# A nanobody against a bacterial PIN domain nuclease

The target is a bacterial PIN domain nuclease, and the chain shown may be one domain of a larger protein.

Target sequence: MRILLDTHTFLWFIGGNPKLGNYARQVIENTENERLLSVVSLWEMSIKASIGKLRLNLTFPEILSKHIEGNAMKLLHIKPVHLDIVRSLPFHHKDPFDRLIIVQGQSENVLILSRDKVFDTYDKVQRIWEL

The binder is a 122-residue nanobody (VHH), numbered sequentially along its chain rather than by an antibody scheme.

Starting design: QVQLVESGGGLVQAGASLRLSCAASGSSLLDHGDHMGWYRQAPGKQRELVAAIDTVIDDENYADSVKGRFTISRDRAKNMVYLQMNSLKPEDTAVYYCNFQDRYGGVKVNSWGQGTQVTVSS

Predicted structure:
């Protein structure tokens, strides 16, 4: 499977957090799956840390080398097509980071691994979390 | 190669408090997105999570049965993890284990202490 992790799914994975359920953990740990992380998630971490909404105890060089490269995850960059799609994305929720991650899931035809059920309100994107 | 030693268990009356300590030595607890936790196993039961710290984002997680009564904490300088157990009940009787996970590069190291017995009499 090609799987795009949302920001918290990635953070819970690298921190061994029990909020990441057993199924989601098995999906990420299965090396036959292509595991993707958006650069939007890195930007979200940086912004939320800077405004005190996320306590992040790792540096971005550590995240990139040890956790992204070390898990053979691929970084998904922003393409102009993603930006055009987000312009007309329905406002089922307001989080700009999530909205762009959703559009990347739609445009790249990948599954989104996220606990957030609001992703189910969007067309042409499929969320998984548990069996 | 993390070595874990638990202490602070004992026999107490219902309603009492105990503080468990876990001393870690070997690899630094700070090198990777480490997980630190307390688990317990009562006779005839499976080992269950009691409390955990996600040290990447400093997120604490508790079993429903201990929420509001138990508090996990750490001292990074001393490589110590603590479990403060208040309002103890007979059903908290178990061997308590400290757990450390190093999730570096998708390869995890999963280390357990020897356990410390907690017995709560009615």
């Amino acid at each position: 499977m090609r799987i795009l992790l949302d920001t918290h799914t990635f953070l819970w994975f690298i921190g061994g957090n029990p909020k990441l359920g057993n199924y989601a953990r098995q999906v990420i740990e299965n090396t036959e799956n292509e595991r993707l992380l958006s650069v939007v998630s890195l930007w979200e971490m940086s912004i939320k840390a800077s405004i005190g909404k996320l306590r992040l105890n790792l540096t971005f060089p550590e995240i990139l080398s040890k956790h992204i490269e070390g898990n053979a995850m691929k970084l998904l960059h922003i393409k102009p097509v993603h930006l055009d799609i987000v312009r007309s994305l329905p406002f089922h929720h307001k989080d700009p980071f999530d909205r762009l991650i959703i559009v990347q899931g739609q445009s790249e035809n990948v599954l989104i691994l996220s606990r957030d059920k609001v992703f189910d309100t969007y067309d042409k994107v499929q969320r998984i979390w548990e069996l | 190669q993390v070595q874990l030693v638990e202490s602070g268990g004992g026999l107490v009356q219902a309603g009492a408090s105990l503080r468990l300590s876990c001393a870690a030595s070997g690899s630094s607890l700070l090198d990777h997105g480490d997980h630190m936790g307390w688990y317990r196993q009562a006779p005839g039961k499976q080992r269950e999570l009691v409390a955990a710290i996600d040290t990447v984002i400093d997120d604490e997680n508790y079993a429903d049965s201990v929420k509001g009564r138990f508090t996990i904490s750490r001292d990074r300088a001393k490589n110590m993890v603590y479990l403060q157990m208040n309002s103890l009940k007979p059903e908290d009787t178990a061997v308590y284990y400290c757990n450390f996970q190093d999730r570096y590069g998708g390869v995890k190291v999963n280390s357990w202490g020897q356990g410390t017995q907690v017995t709560v009499s009615s």

The site combines helical target residues (L11–G15, R25, E29, K66, H67, G70, N71) with two loop stretches, G16–K19 and L54–L58. All structures and binding outcomes here are computed predictions, and none comes from an assay. Each mutant is built on and compared with the working design, the best one so far.

## Around the two target loops

I57L, in CDR2, is predicted to destabilize the complex severely. Binder I57 packs against target L11 and L54, whereas the mutant cannot be placed on the target with confidence. Leucine is the same size but branches farther from the backbone, so this hydrophobic patch probably selects for shape.

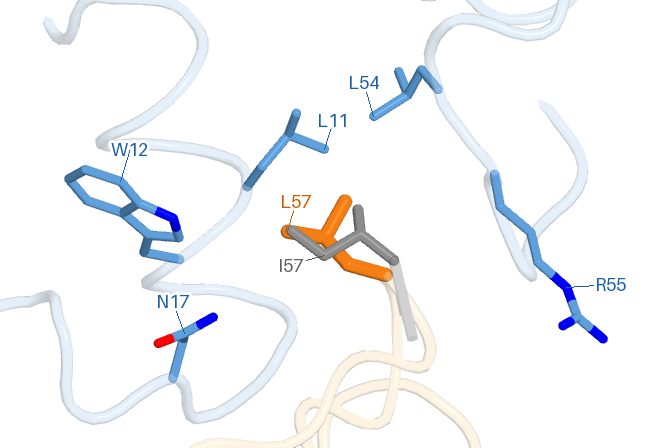
I57L, with the old side chain in gray, the new one in orange, and target residues including L11 and L54 in blue. Here and below, any dashes link polar atoms that lie close in one sampled model; the discussion ignores those that don't recur across predictions.

With H35D, in CDR1, computed binding drops sharply. The histidine rests on target G16 and hydrogen-bonds to its backbone, while the aspartate version has no reliable pose. A carboxylate normally cannot donate a hydrogen bond and may be poorly suited to lying near backbone carbonyls.

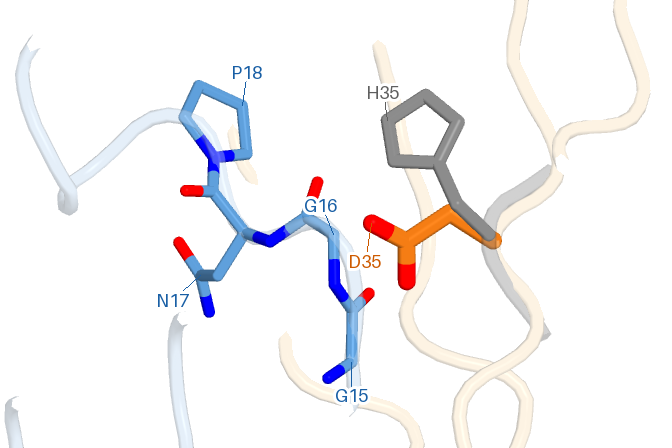
H35D, laid onto the earlier design's pose, beside target G15–P18.

H35Q/I57W makes the modelled interaction much weaker. No dependable pose remains to show what replaces the contacts of binder H35 with target G16, or of binder I57 with target L11 and L54. Tryptophan may be too bulky, but its effect cannot be separated from that of the glutamine.

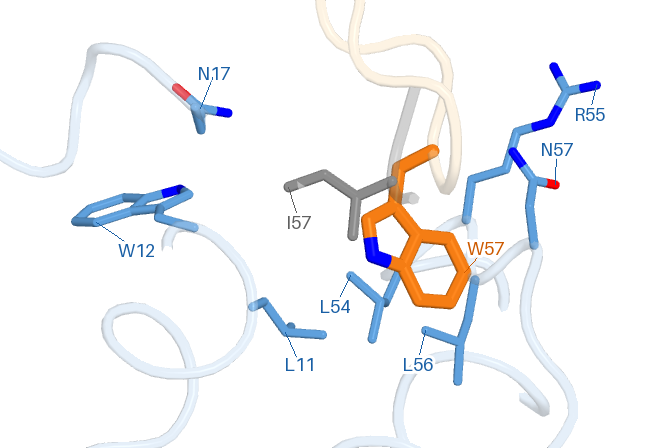
I57W, laid onto the earlier design's pose, near target L11, W12 and L54.

## CDR3 and the polar contacts of CDR2

For D54G/R103Q, predicted binding is far weaker. Binder D54 lies against target G15 and N17, hydrogen-bonding to the latter. R103, in CDR3, bonds to the backbone of target F13 and forms a salt bridge with target E29, despite the like charge of nearby target R25. The mutant gives up a side chain and a positive charge and has no trustworthy pose. Either loss could be responsible.

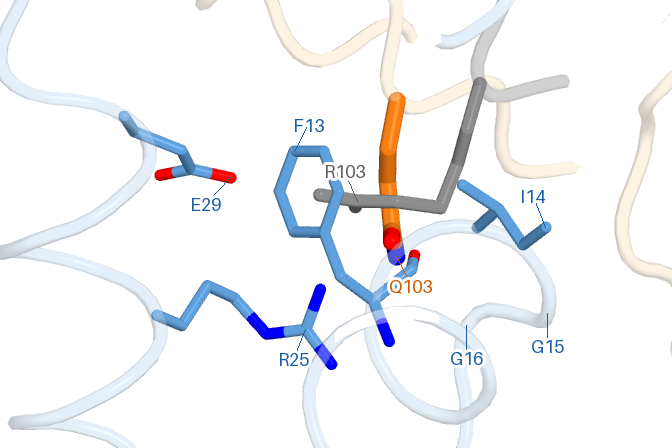
R103Q near target F13, R25 and E29.

G106S leaves computed binding about level. The backbone of binder G106 hydrogen-bonds to target N71, while serine keeps no steady contact, suggesting that this bond contributes little. Glycine stays.

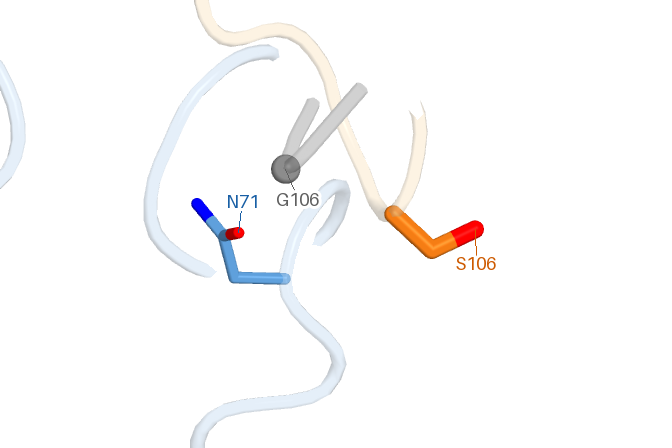
G106S beside target N71.

The modelled interface deteriorates badly with D59Y. Binder D59 hydrogen-bonds to target N17 and pairs with the positive charge of target K19. Tyrosine replaces that compact carboxylate with a large neutral ring, which probably explains why no confident pose emerges.

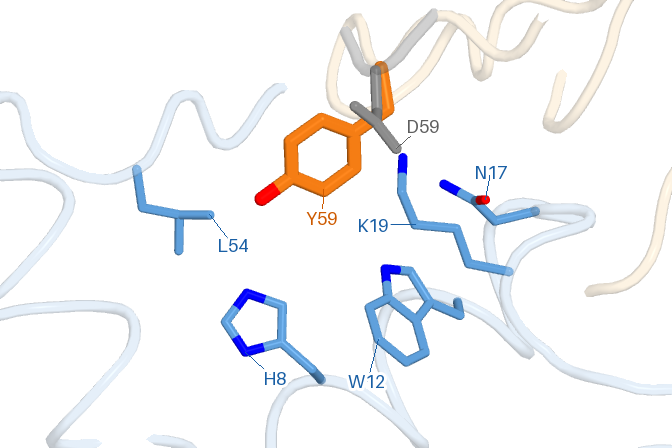
D59Y, laid onto the earlier design's pose, near target W12, N17 and K19.

## CDR1 and the helical surface

D34I is predicted to stabilize the complex. Both aspartate and isoleucine only graze target G15 from this CDR1 position, so the contacts do not explain the gain. Removing a charge beside a nonpolar surface may help. D34I enters the working design.

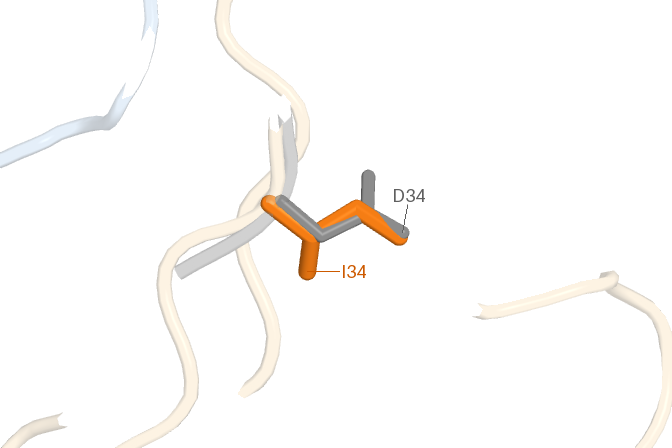
D34I, with no target residue close enough to be drawn.

Predicted binding is essentially unchanged by K108R, in CDR3. The lysine barely reaches target E29, while arginine lies against target R25, bringing like charges together. Elsewhere, binder D102 gains a salt bridge with target K66, binder G106 bonds backbone to backbone with target G70, and binder Y104 loses its packing on K66. These shifts may cancel, and the mutant is set aside.

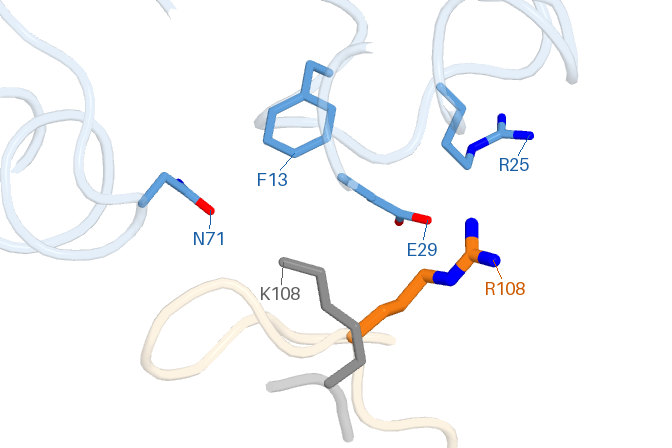
K108R near target R25 and E29.

D31E has no appreciable effect on the modelled interaction. Binder D31 only brushes target E62, and the longer glutamate finds no lasting partner, as fits a peripheral position. Aspartate stays.

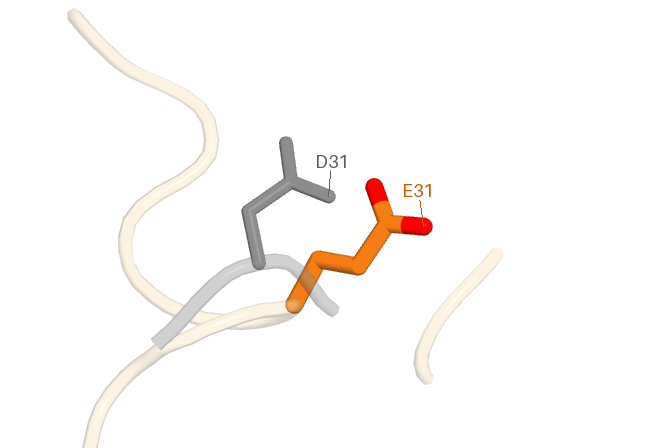
D31E, with the old binder laid onto the new pose and no target residue close enough to be drawn.

With H35N/K108R, computed binding goes up. Binder N35 keeps the histidine's packing and backbone hydrogen bond at target G16 and adds a bond to the backbone of target G15. Binder R108 again lies against target R25, but now also forms a salt bridge with target E29. Target K66 gains a bond from the backbone of binder H32 and a salt bridge with binder D102, while losing contact with binder Y104.

Because K108R alone is neutral, the gain points to N35, by itself or together with R108. Asparagine is close to aspartate in shape, but its neutral amide can donate hydrogen bonds, which may explain their different outcomes. Both substitutions are carried forward, and in this working design binder I34 packs on target I14 and G15.

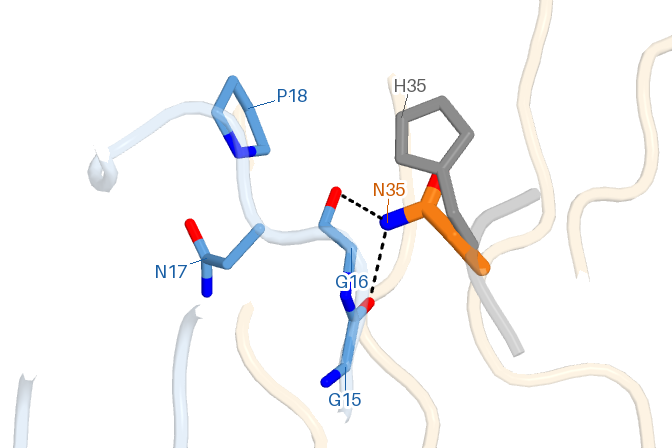
H35N beside target G15 and G16.

## Target F13, I14 and K66

The modelled interaction gets weaker with V56I/V107R. Like valine, binder I56 packs on target I14, G15 and L58 and shares a backbone hydrogen bond with target N57. Position 107 has no steady contact before or after. Binder I34, however, loses its packing on target I14. The extra methyl group may crowd that shared surface, though an indirect effect of R107 is also possible.

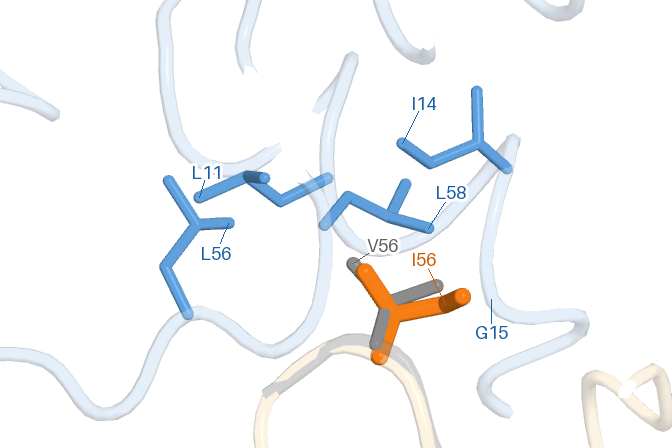
V56I among target I14, G15 and L58.

R103F is predicted to destabilize the complex. In the working design, binder R103 packs on target F13 and forms a salt bridge with target E29. Phenylalanine only skims these residues and target H67. The long, flexible arginine apparently offers both packing and charge pairing, and the ring replaces neither.

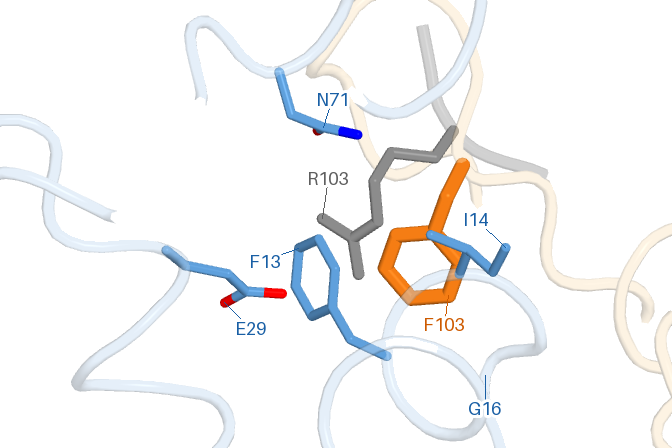
R103F near target F13 and E29.

Computed binding goes down with H32D. The backbone bond from binder H32 to target K66 disappears, and the aspartate makes only glancing contact with target N57 and L58. Binder I34 comes away from target I14 and G15, and binder D102 loses its salt bridge with K66. Binder R103 gains packing on target I14, but the broader pattern suggests a costly shift of CDR1.

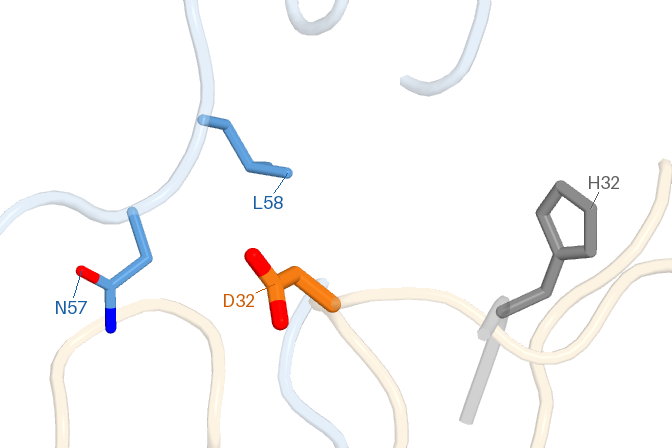
H32D near target N57 and L58, with the old binder laid onto the new pose.

## CDR2 at target N17 and K19, and the end of CDR3

D59V makes predicted binding much weaker. Valine barely reaches target N17 and can form neither the aspartate's hydrogen bond to it nor the salt bridge with target K19. Binder N61 also loses its hydrogen bonds to both residues. Since small valine and large tyrosine both fare poorly, the carboxylate probably matters more than size, and may hold this polar network together.

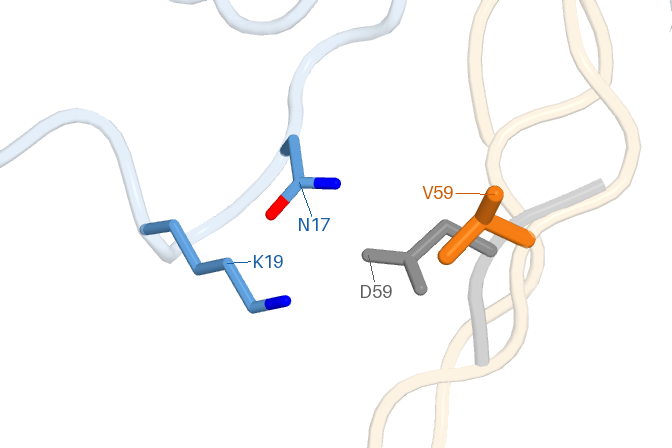
D59V beside target N17 and K19.

With N110H, the modelled interface is about as good as before. Neither side chain at this CDR3 position touches the target consistently, which fits the lack of change. Asparagine stays.

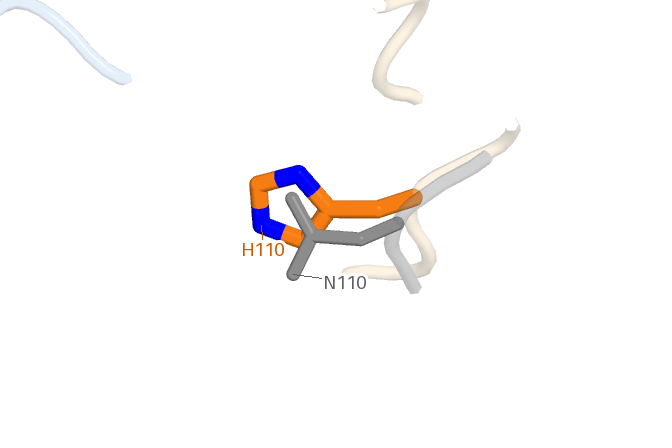
N110H, with no target residue close enough to be drawn.

## Target K66 and the I14–G15 surface

For H32D/N110H, the modelled interface deteriorates. This time binder D32 forms a salt bridge with target K66 in place of the backbone bond, while H110 remains out of contact. As with H32D alone, binder D102 loses K66 and binder I34 loses target I14. N110H is neutral by itself, so D32 is the likely cause. Its new salt bridge seems only to replace an existing one, while packing is lost.

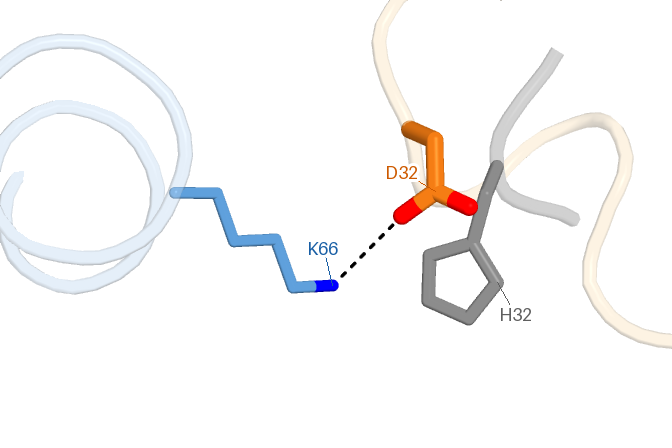
H32D beside target K66.

Computed binding falls steeply with T55P/G105S. Binder P55 retains the threonine's backbone hydrogen bond to target N57, while binder S105 loses the glycine's faint contact with target G70. CDR1 changes more: H32 loses its bond to target K66, and I34 no longer packs on target I14 or G15. Both substitutions restrict backbone freedom, so either could alter how the loops sit.

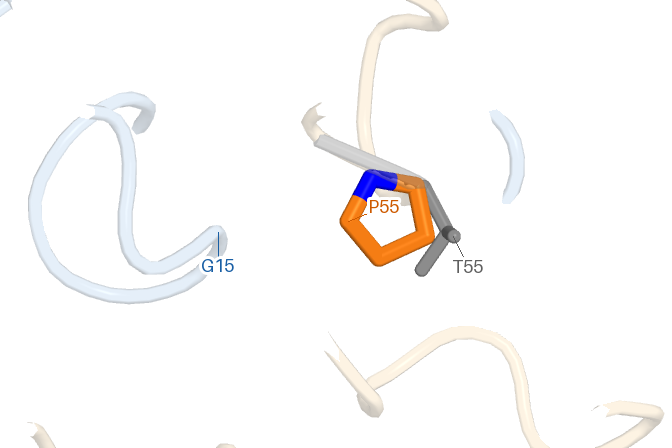
T55P near target G15.

I34R/V56Y is predicted to destabilize the complex greatly. Binder R34 only brushes target I14 and G15, where isoleucine packs. Binder Y56 keeps the valine's contacts and also reaches target H67. Meanwhile, binder N35 loses its bond to target G15, and binder H32 and D102 both lose target K66. Added charge or bulk may push CDR1 away, but the two substitutions cannot be judged separately.

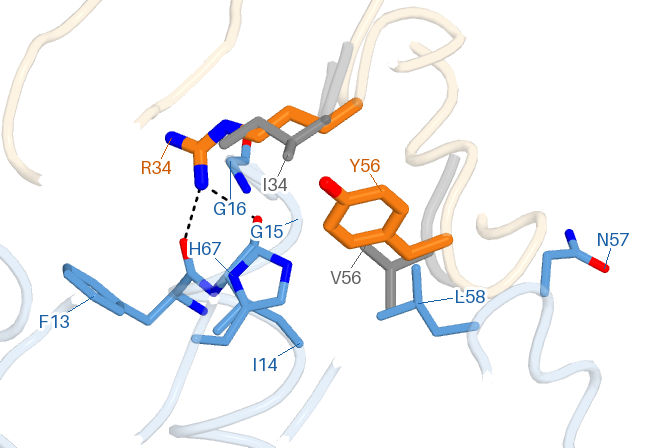
I34R/V56Y around target I14, G15, L58 and H67.

## What the target wants from a binder

The best design is D34I/H35N/K108R. Its predicted binding is far stronger than that of the starting design, and its interface is modelled with confidence.

Final design: QVQLVESGGGLVQAGASLRLSCAASGSSLLDHGINMGWYRQAPGKQRELVAAIDTVIDDENYADSVKGRFTISRDRAKNMVYLQMNSLKPEDTAVYYCNFQDRYGGVRVNSWGQGTQVTVSS

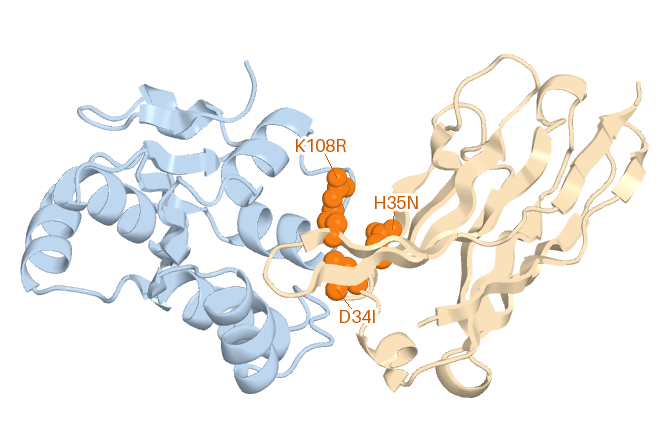
The whole final complex, with the target in pale blue, the binder in pale orange, and side chains that differ from the start as orange spheres.

The predictions favor close, mostly uncharged contact around target L11–G16. Binder I34 and V56 cover target I14 and G15, binder I57 fits against target L11 and L54, and the small amide of binder N35 bonds to the backbone of target G15 and G16.

Around this patch, they favor keeping the polar pairings. Binder D59 needs its carboxylate for target N17 and K19, and R103 suits target F13 and E29 better than an aromatic ring does. The final model also pairs binder D54 and N61 with target N17, binder D58 with target R55, binder H32 and D102 with target K66, and binder R108 with target E29, although R108 brings no predicted gain alone.

The substitutions to avoid are aspartate at binder positions 32 or 35, leucine at 57, and hydrophobic replacements at 59 or 103. Larger residues at 56 are suspect, though tried only in pairs. Binder positions 31, 106 and 110 tolerate the changes tried without benefit. Overall, the predictions favor a new contact only when the surrounding packing and charge pairs are largely preserved.